# Side-chain swaps in a minibinder against a rhodanese-related sulfurtransferase

The target was a rhodanese-related sulfurtransferase from Pseudomonadota.

Target sequence: MDSISRLCAWFERKSVGQWHEDRGIKIDTIDNPGWSMKADLAGTGLQDKEFPEIRVERSQHDWFVARRNDQAFEAFGGPMNLNKMIECFLAWTE

Starting binder sequence: QSPKAQAVEQQAAFVKRFGESGPEAVLLFNEWLLDFVTGELSEEEFRRRTSELEAREAARLNQ

Computed backbone of the complex, before any changes:
């Protein structure tokens, strides 16, 4: 099952309750160029799960950062690294 | 618990134990973790590399 399908399945499981109201996942392009991903943590059961920052810099266009704060998982990276954000998030949540 | 989920927990434990003494080791661990969760590094090679790194950092910390 590919990364997008696995993320869809995760979202469907969390949407059974009331999570989808005012909460969700946002994926956007950024100027660097690249991608950002934000997943709200409230109501997911992940509020207290540790996630120390991951930072990888391989080149100007191949970079990746993932972290959490009290409200959200956040990831940023170069143009080819969207699937890495999804896989990193899903690995953490499983 | 999946091998990928175990690896993310292992990273958290590694950073807690070695983050101050071995910041360069944390960078290596994180590169290998990212490659593992995306399928670019095999589970066998990930475990081999991280085991060796952990042993090295534990030895340095206990000197």
């Amino acid at each position: 099952m590919d990364s997008i399908s696995r993320l869809c399945a995760w979202f469907e499981r969390k949407s059974v309750g009331q999570w989808h109201e005012d909460r969700g996942i946002k994926i956007d392009t950024i100027d660097n160029p690249g991608w950002s991903m934000k997943a709200d943590l409230a109501g997911t059961g992940l509020q207290d799960k540790e996630f120390p920052e991951i930072r990888v810099e391989r080149s100007q266009h191949d970079w990746f950062v993932a972290r959490r704060n009290d409200q959200a998982f956040e990831a940023f990276g170069g143009p080819m690294n969207l699937n890495k954000m999804i896989e990193c998030f899903l690995a953490w949540t499983e | 618990q999946s091998p990928k989920a175990q690896a993310v927990e292992q990273q958290a434990a590694f950073v807690k134990r070695f983050g101050e003494s071995g910041p360069e080791a944390v960078l290596l661990f994180n590169e290998w973790l990212l490659d593992f969760v995306t399928g670019e590094l095999s589970e066998e090679e990930f475990r081999r590399r991280t085991s060796e790194l952990e042993a090295r950092e534990a030895a340095r910390l206990n000197q």

All structures and binding effects described here were predicted by computer, and none was measured in an experiment.

## The target's stretch from Glu50 to Arg58

The first variant combined two binder swaps, lysine 16 to glutamine and asparagine 30 to glutamate, and was predicted to weaken binding. Lys16 had formed a salt bridge with the target's Glu50, whereas neutral Gln16 found no lasting partner. Glu30 still lay against target Ile54. Among other shifts, binder Lys4 lost its bridge to target Glu87, while binder Glu40 gained one to target Lys84. Neither swap could be blamed alone, and the starting design remained the incumbent, the best design so far.

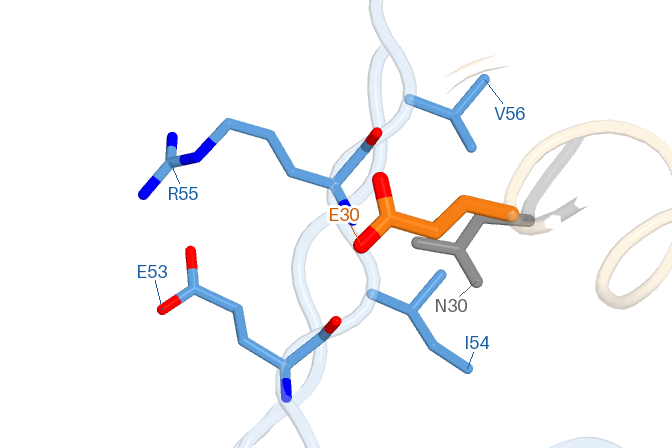
Asparagine 30 to glutamate, with the old side chain in gray, the new one in orange, and target Glu53, Ile54, Arg55 and Val56 in blue. Here and below, any dashes link polar atoms that lie close in one sampled model; the text counts only contacts that most of the models share.

Swapping glutamate 31 to tyrosine also weakened predicted binding. Tyr31 kept the contact with target Val56, added packing and a backbone hydrogen bond with target Arg58, and hydrogen-bonded to the backbone of target Glu57. These gains did not explain the result, though removing a negative charge near Arg58 may have contributed.

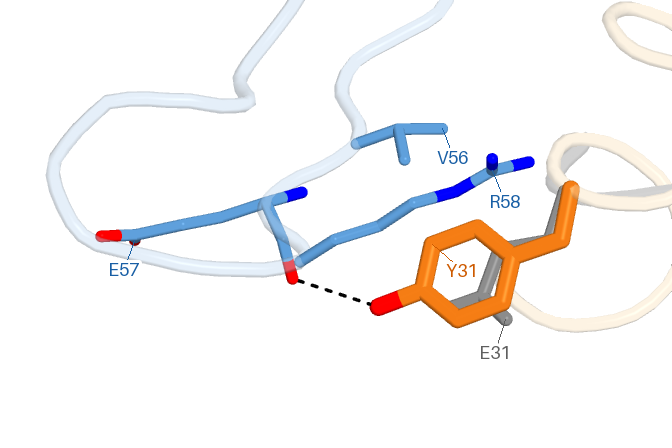
Glutamate 31 to tyrosine, beside target Val56, Glu57 and Arg58.

Aspartate 35 to glutamate left predicted binding about the same. Both acids formed a salt bridge with target Arg58, suggesting that this pairing could accommodate an extra methylene group. The incumbent kept Asp35.

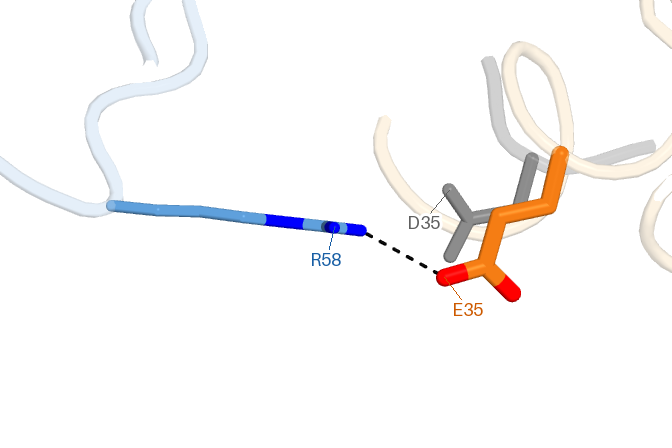
Aspartate 35 to glutamate, with target Arg58.

## The start of the binder's first helix

With lysine 4 to isoleucine, binding was predicted to weaken sharply. Lys4 had sat near the like charge of target Arg6, but it also paired with target Glu87 and rested against target Ala91. The variant could not be placed reliably on the target. The lost salt bridge plausibly mattered more than any relief from repulsion.

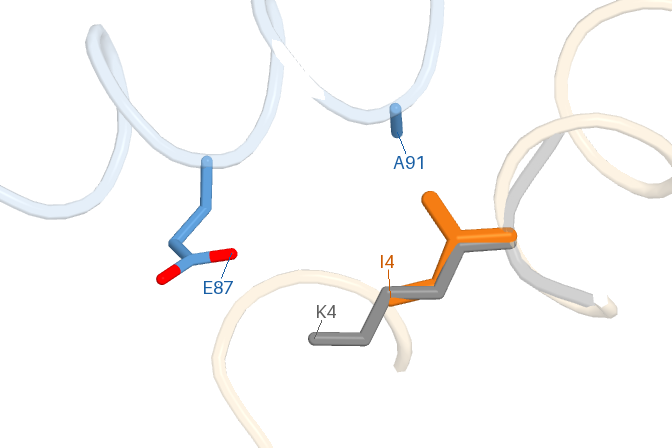
Lysine 4 to isoleucine, overlaid on the incumbent's pose near target Glu87 and Ala91.

Alanine 5 to phenylalanine brought a large drop in predicted binding. Ala5 had touched target Glu94, and Phe5 kept that contact while also reaching target Lys49. The contacts showed no clear cause, although a bulky, nonpolar ring may have been a poor match for these charged neighbors.

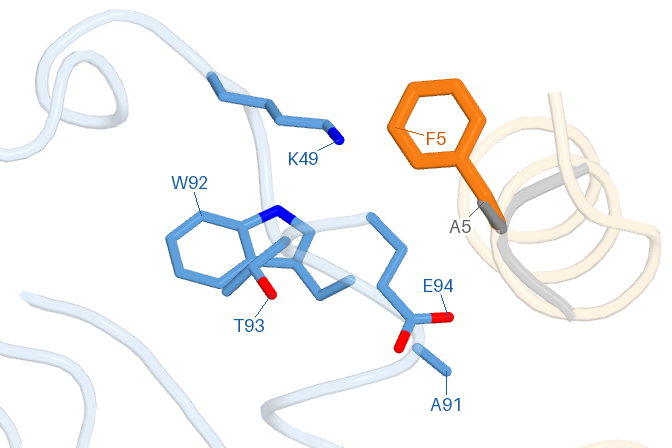
Alanine 5 to phenylalanine, among target Lys49, Ala91, Trp92, Thr93 and Glu94.

## The binder's second helix

Changing leucine 34 to tryptophan was predicted to weaken binding greatly. Leu34 had nestled among target Val56, Phe64 and Lys84, a patch whose hydrocarbon surfaces suited an aliphatic side chain. No dependable binding arrangement emerged for the variant, probably because the rigid indole ring needed more room than the patch offered.

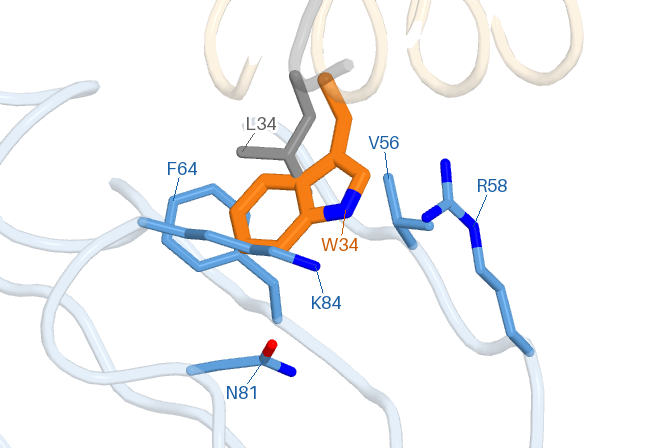
Leucine 34 to tryptophan, with target Val56, Arg58, Phe64, Asn81 and Lys84.

Predicted binding also fell steeply with aspartate 35 to tryptophan. The swap removed the carboxylate that had paired with target Arg58, and the binder's position became uncertain. Aromatic rings can stack against arginine, but the tolerance for glutamate suggested that this site depended on negative charge.

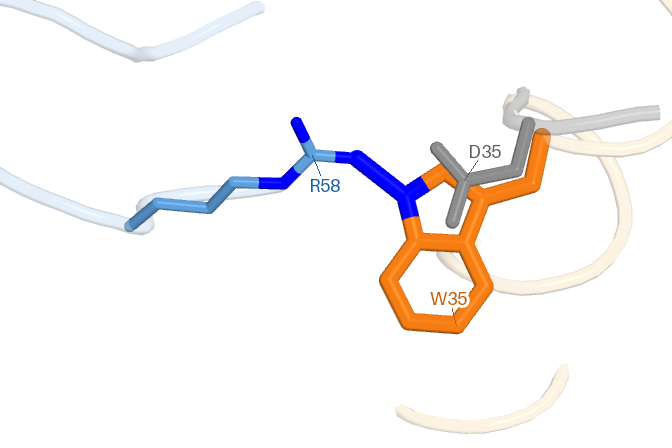
Aspartate 35 to tryptophan, next to target Arg58.

The variant carrying threonine 38 to lysine was predicted to bind far more weakly. Thr38 had rested against target Lys84, while the variant gave no trustworthy complex. A long, positive side chain beside another lysine could have caused both crowding and repulsion.

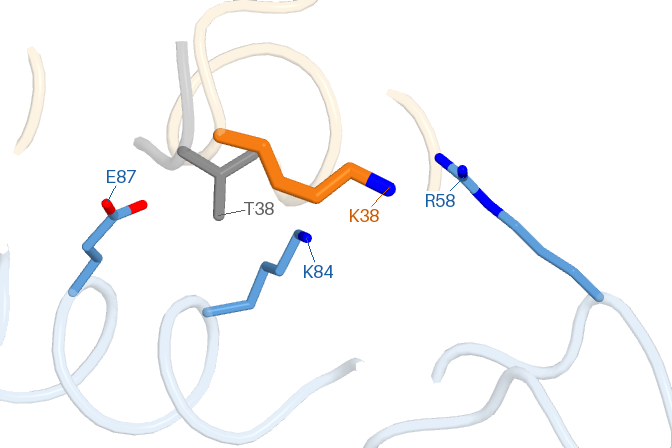
Threonine 38 to lysine, near target Arg58, Lys84 and Glu87.

Asparagine 30 to histidine made little difference to predicted binding. His30 preserved the packing against target Ile54 and added a hydrogen bond to the backbone of target Arg55. A new hydrogen bond often just replaces one made with water, which may be why it brought no clear benefit. The swap was not kept.

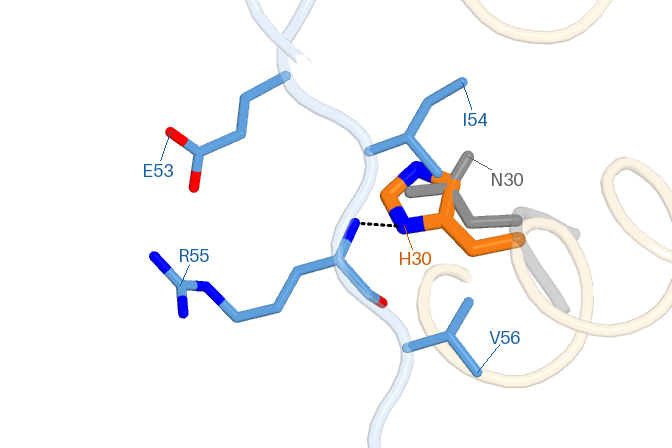
Asparagine 30 to histidine, alongside target Glu53, Ile54, Arg55 and Val56.

## Polar positions on both helices

Lysine 16 to arginine was predicted to strengthen binding, and this variant became the incumbent. Both residues formed a salt bridge with target Glu50, so the partner had not changed. Arginine's flat guanidinium group reaches farther and can offer paired hydrogen bonds to a carboxylate, which may have improved the geometry of the bridge.

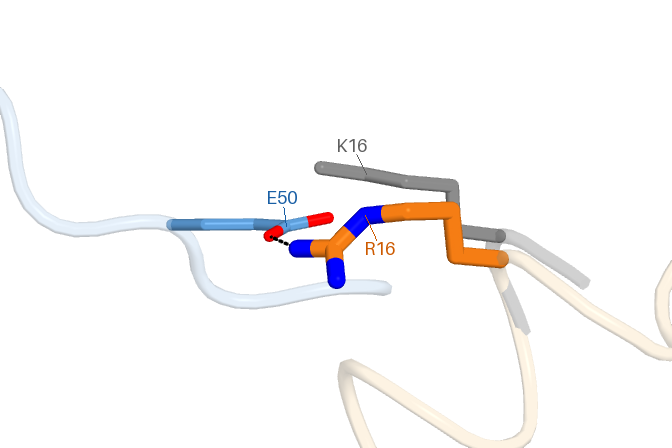
Lysine 16 to arginine, with target Glu50.

Aspartate 35 to tryptophan, now made with Arg16 in place, was again predicted to weaken binding severely. The acid that bridged to target Arg58 was gone, and once more the binder had no well-defined placement. The gain at position 16 apparently could not make up for this loss.

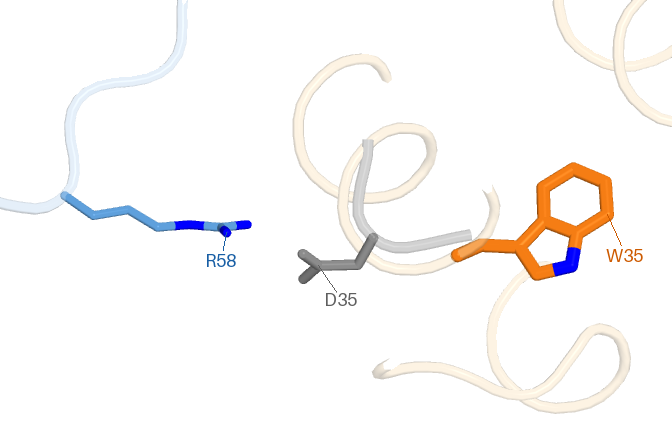
Aspartate 35 to tryptophan, superimposed on the incumbent's pose beside target Arg58.

A large predicted loss of binding followed the swap of threonine 38 to tyrosine. In this incumbent, Thr38 touched target Lys84 and Glu87, whereas Tyr38 touched target Asn83 and Lys84. Binder Glu40 gained a salt bridge to Lys84, to no apparent avail. Together with the lysine variant, this suggested that position 38 had little room for a large side chain.

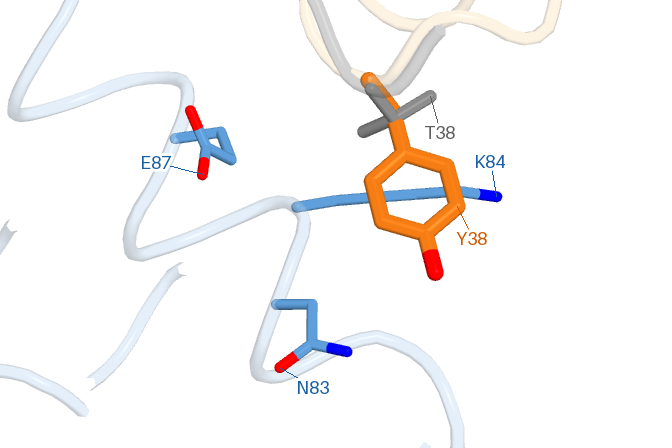
Threonine 38 to tyrosine, near target Asn83, Lys84 and Glu87.

Asparagine 30 to tyrosine was predicted to weaken binding by a wide margin. Asn30 had lain against target Ile54, but the variant's complex was too uncertain for its contacts to be read. Since histidine had been tolerated, the likelier difficulty was tyrosine's greater size rather than the presence of a ring.

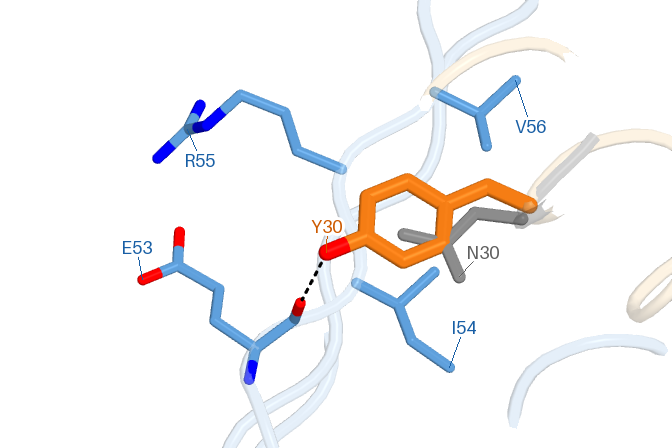
Asparagine 30 to tyrosine, beside target Glu53, Ile54, Arg55 and Val56.

Threonine 38 to serine strengthened predicted binding and was carried forward with Arg16. Ser38 stayed against target Lys84 but no longer touched target Glu87, and binder Glu40 formed a salt bridge with Lys84. That bridge had also appeared in variants that fared worse, so it was not a sufficient explanation. Dropping threonine's methyl group while keeping the hydroxyl may have eased the fit against the target helix.

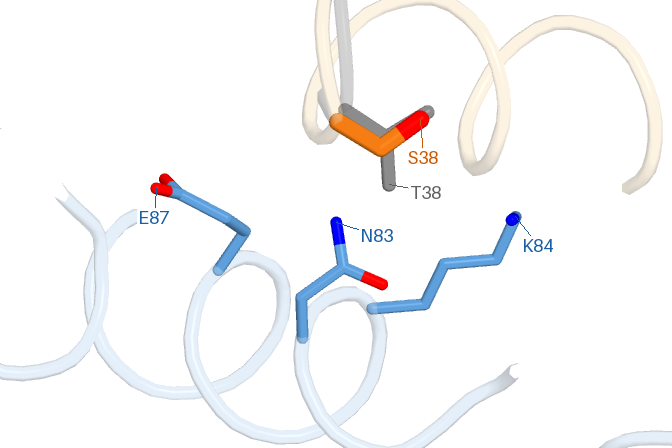
Threonine 38 to serine, with target Asn83, Lys84 and Glu87.

## The surface around target Pro52

When valine 8 was changed to tryptophan, predicted binding became much weaker. Val8 had sat against target Ala91 and Trp92, while Trp8 spread across target Phe51, Pro52, Ile54, Cys88 and Trp92. Although other contacts appeared too, binder Ala12 and Val15 lost touch with target Pro52, as did binder Ala5 with target Glu94. The large ring may have propped the first helix away from the target at its neighbors' expense.

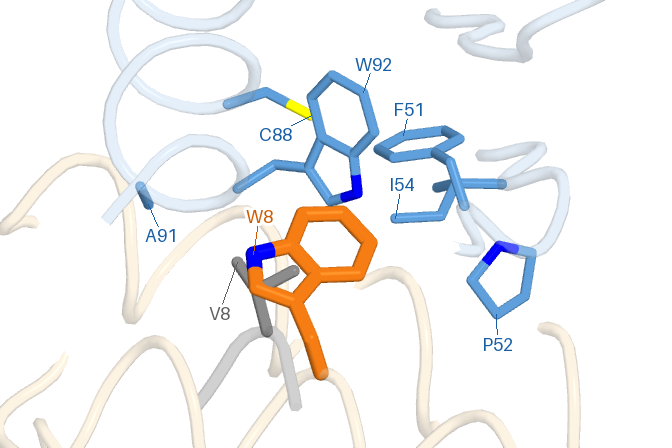
Valine 8 to tryptophan, among target Phe51, Pro52, Ile54, Cys88, Ala91 and Trp92.

Glutamine 11 to asparagine and alanine 12 to valine, made together, were predicted to strengthen binding, and both passed into the incumbent. Position 11 only grazed the target before and after. Val12 kept alanine's contact with target Pro52 and also reached target Glu50, while binder Asn30 gained a hydrogen bond to the backbone of target Arg55. Fuller packing by valine was a plausible reason, but neither swap was tested alone.

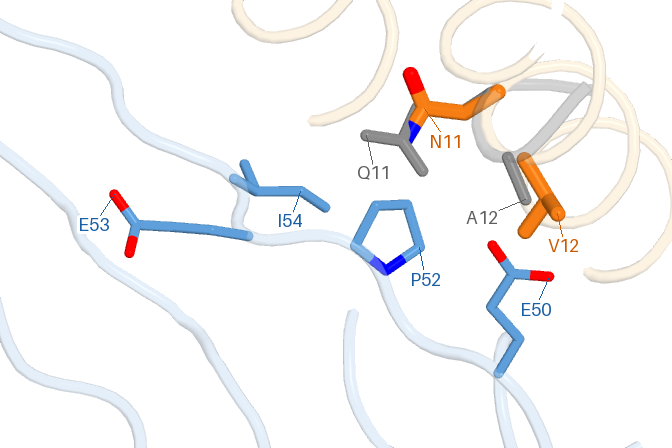
Alanine 12 to valine and glutamine 11 to asparagine, near target Glu50, Pro52, Glu53 and Ile54.

## The charges at target Arg58 and Glu50

Predicted binding was essentially unchanged by glutamate 31 to arginine. Like the glutamate, Arg31 leaned on target Val56. It added a hydrogen bond to the backbone of target Glu57 but brought positive charge close to target Arg58, and these effects may have canceled. The incumbent retained Glu31.

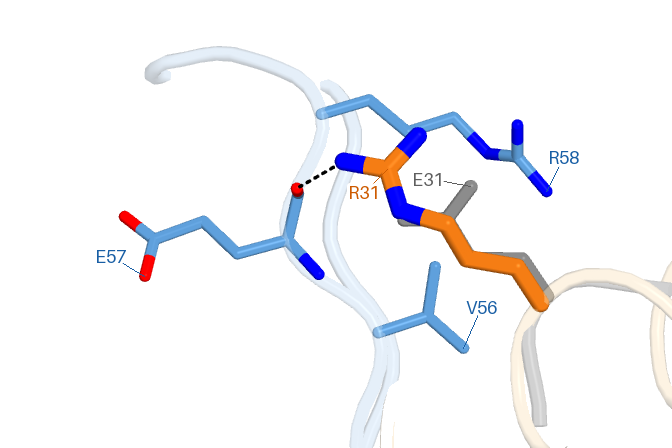
Glutamate 31 to arginine, alongside target Val56, Glu57 and Arg58.

Pairing arginine 16 to histidine with aspartate 35 to arginine was predicted to weaken binding drastically. His16 touched and hydrogen-bonded to target Glu50 but formed no salt bridge. Arg35 scarcely met target Arg58, which paired with binder Glu31 instead. Glu31 lost its contact with target Val56, and binder Asn30 its hydrogen bond to target Arg55. Losing the original charge pairs probably hurt, though the share of each swap was unknown.

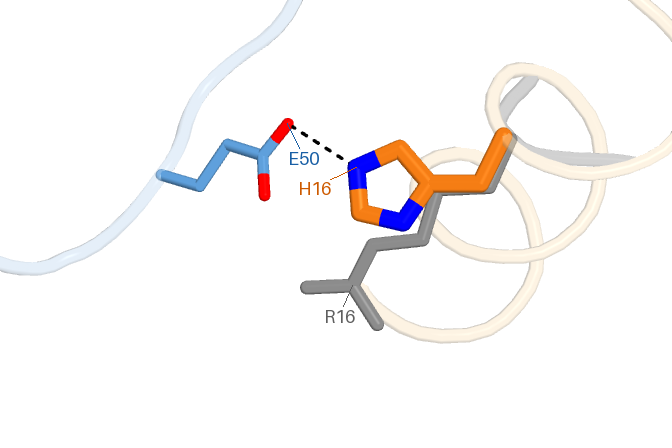
Arginine 16 to histidine, next to target Glu50.

Aspartate 35 to glutamate, repeated on the updated incumbent, again had no appreciable effect on predicted binding. Glu35 maintained the salt bridge to target Arg58, and binder Glu31 joined in pairing with it. Additional negative charge at an already paired arginine seemed to add little, and Asp35 stayed.

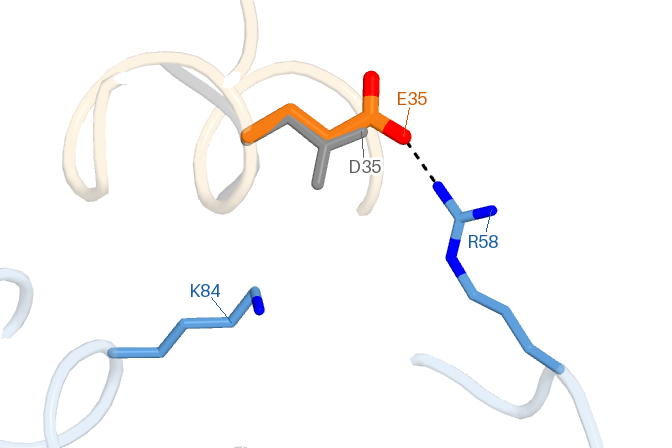
Aspartate 35 to glutamate, with target Arg58 and Lys84.

## The whole interface

The best design carried glutamine 11 to asparagine, alanine 12 to valine, lysine 16 to arginine and threonine 38 to serine. Together these swaps were predicted to strengthen binding greatly over the start, and the interface was modelled with confidence.

Final binder sequence: QSPKAQAVEQNVAFVRRFGESGPEAVLLFNEWLLDFVSGELSEEEFRRRTSELEAREAARLNQ

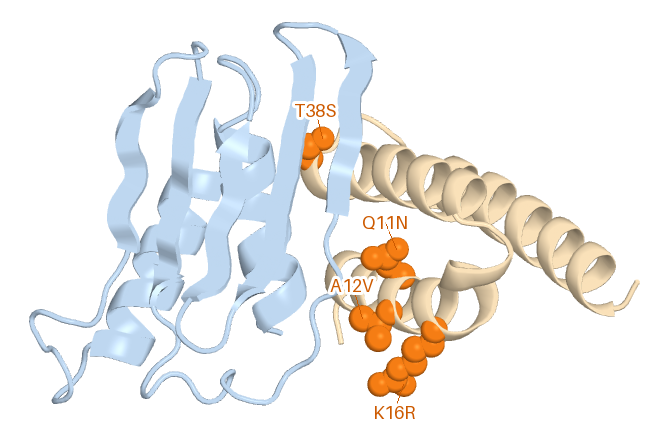
The final complex, with the target in pale blue, the binder in pale orange, and the side chains that differ from the start as orange spheres.

The predictions favored a binder that matched the target's charges. Lys4 paired with target Glu87, arginine served better than lysine at position 16 opposite target Glu50, and either aspartate or glutamate suited position 35 opposite target Arg58.

For packing, they favored aliphatic side chains of modest size: Val8 against target Ala91 and Trp92, Leu34 against target Val56, Phe64 and Lys84, and Val12, introduced together with Asn11, beside Val15 on target Pro52. Compact polar residues suited two other binder sites, with asparagine or histidine at position 30 against target Ile54 and serine at position 38 against target Lys84.

The predictions argued against giving up the charge pairs, placing lysine at binder position 38, or introducing the large aromatic residues tried at positions 5, 8, 30, 31, 34, 35 and 38. Even where those rings reached more of the target, predicted binding fell, and the gains came from small changes in shape that preserved each side chain's chemistry.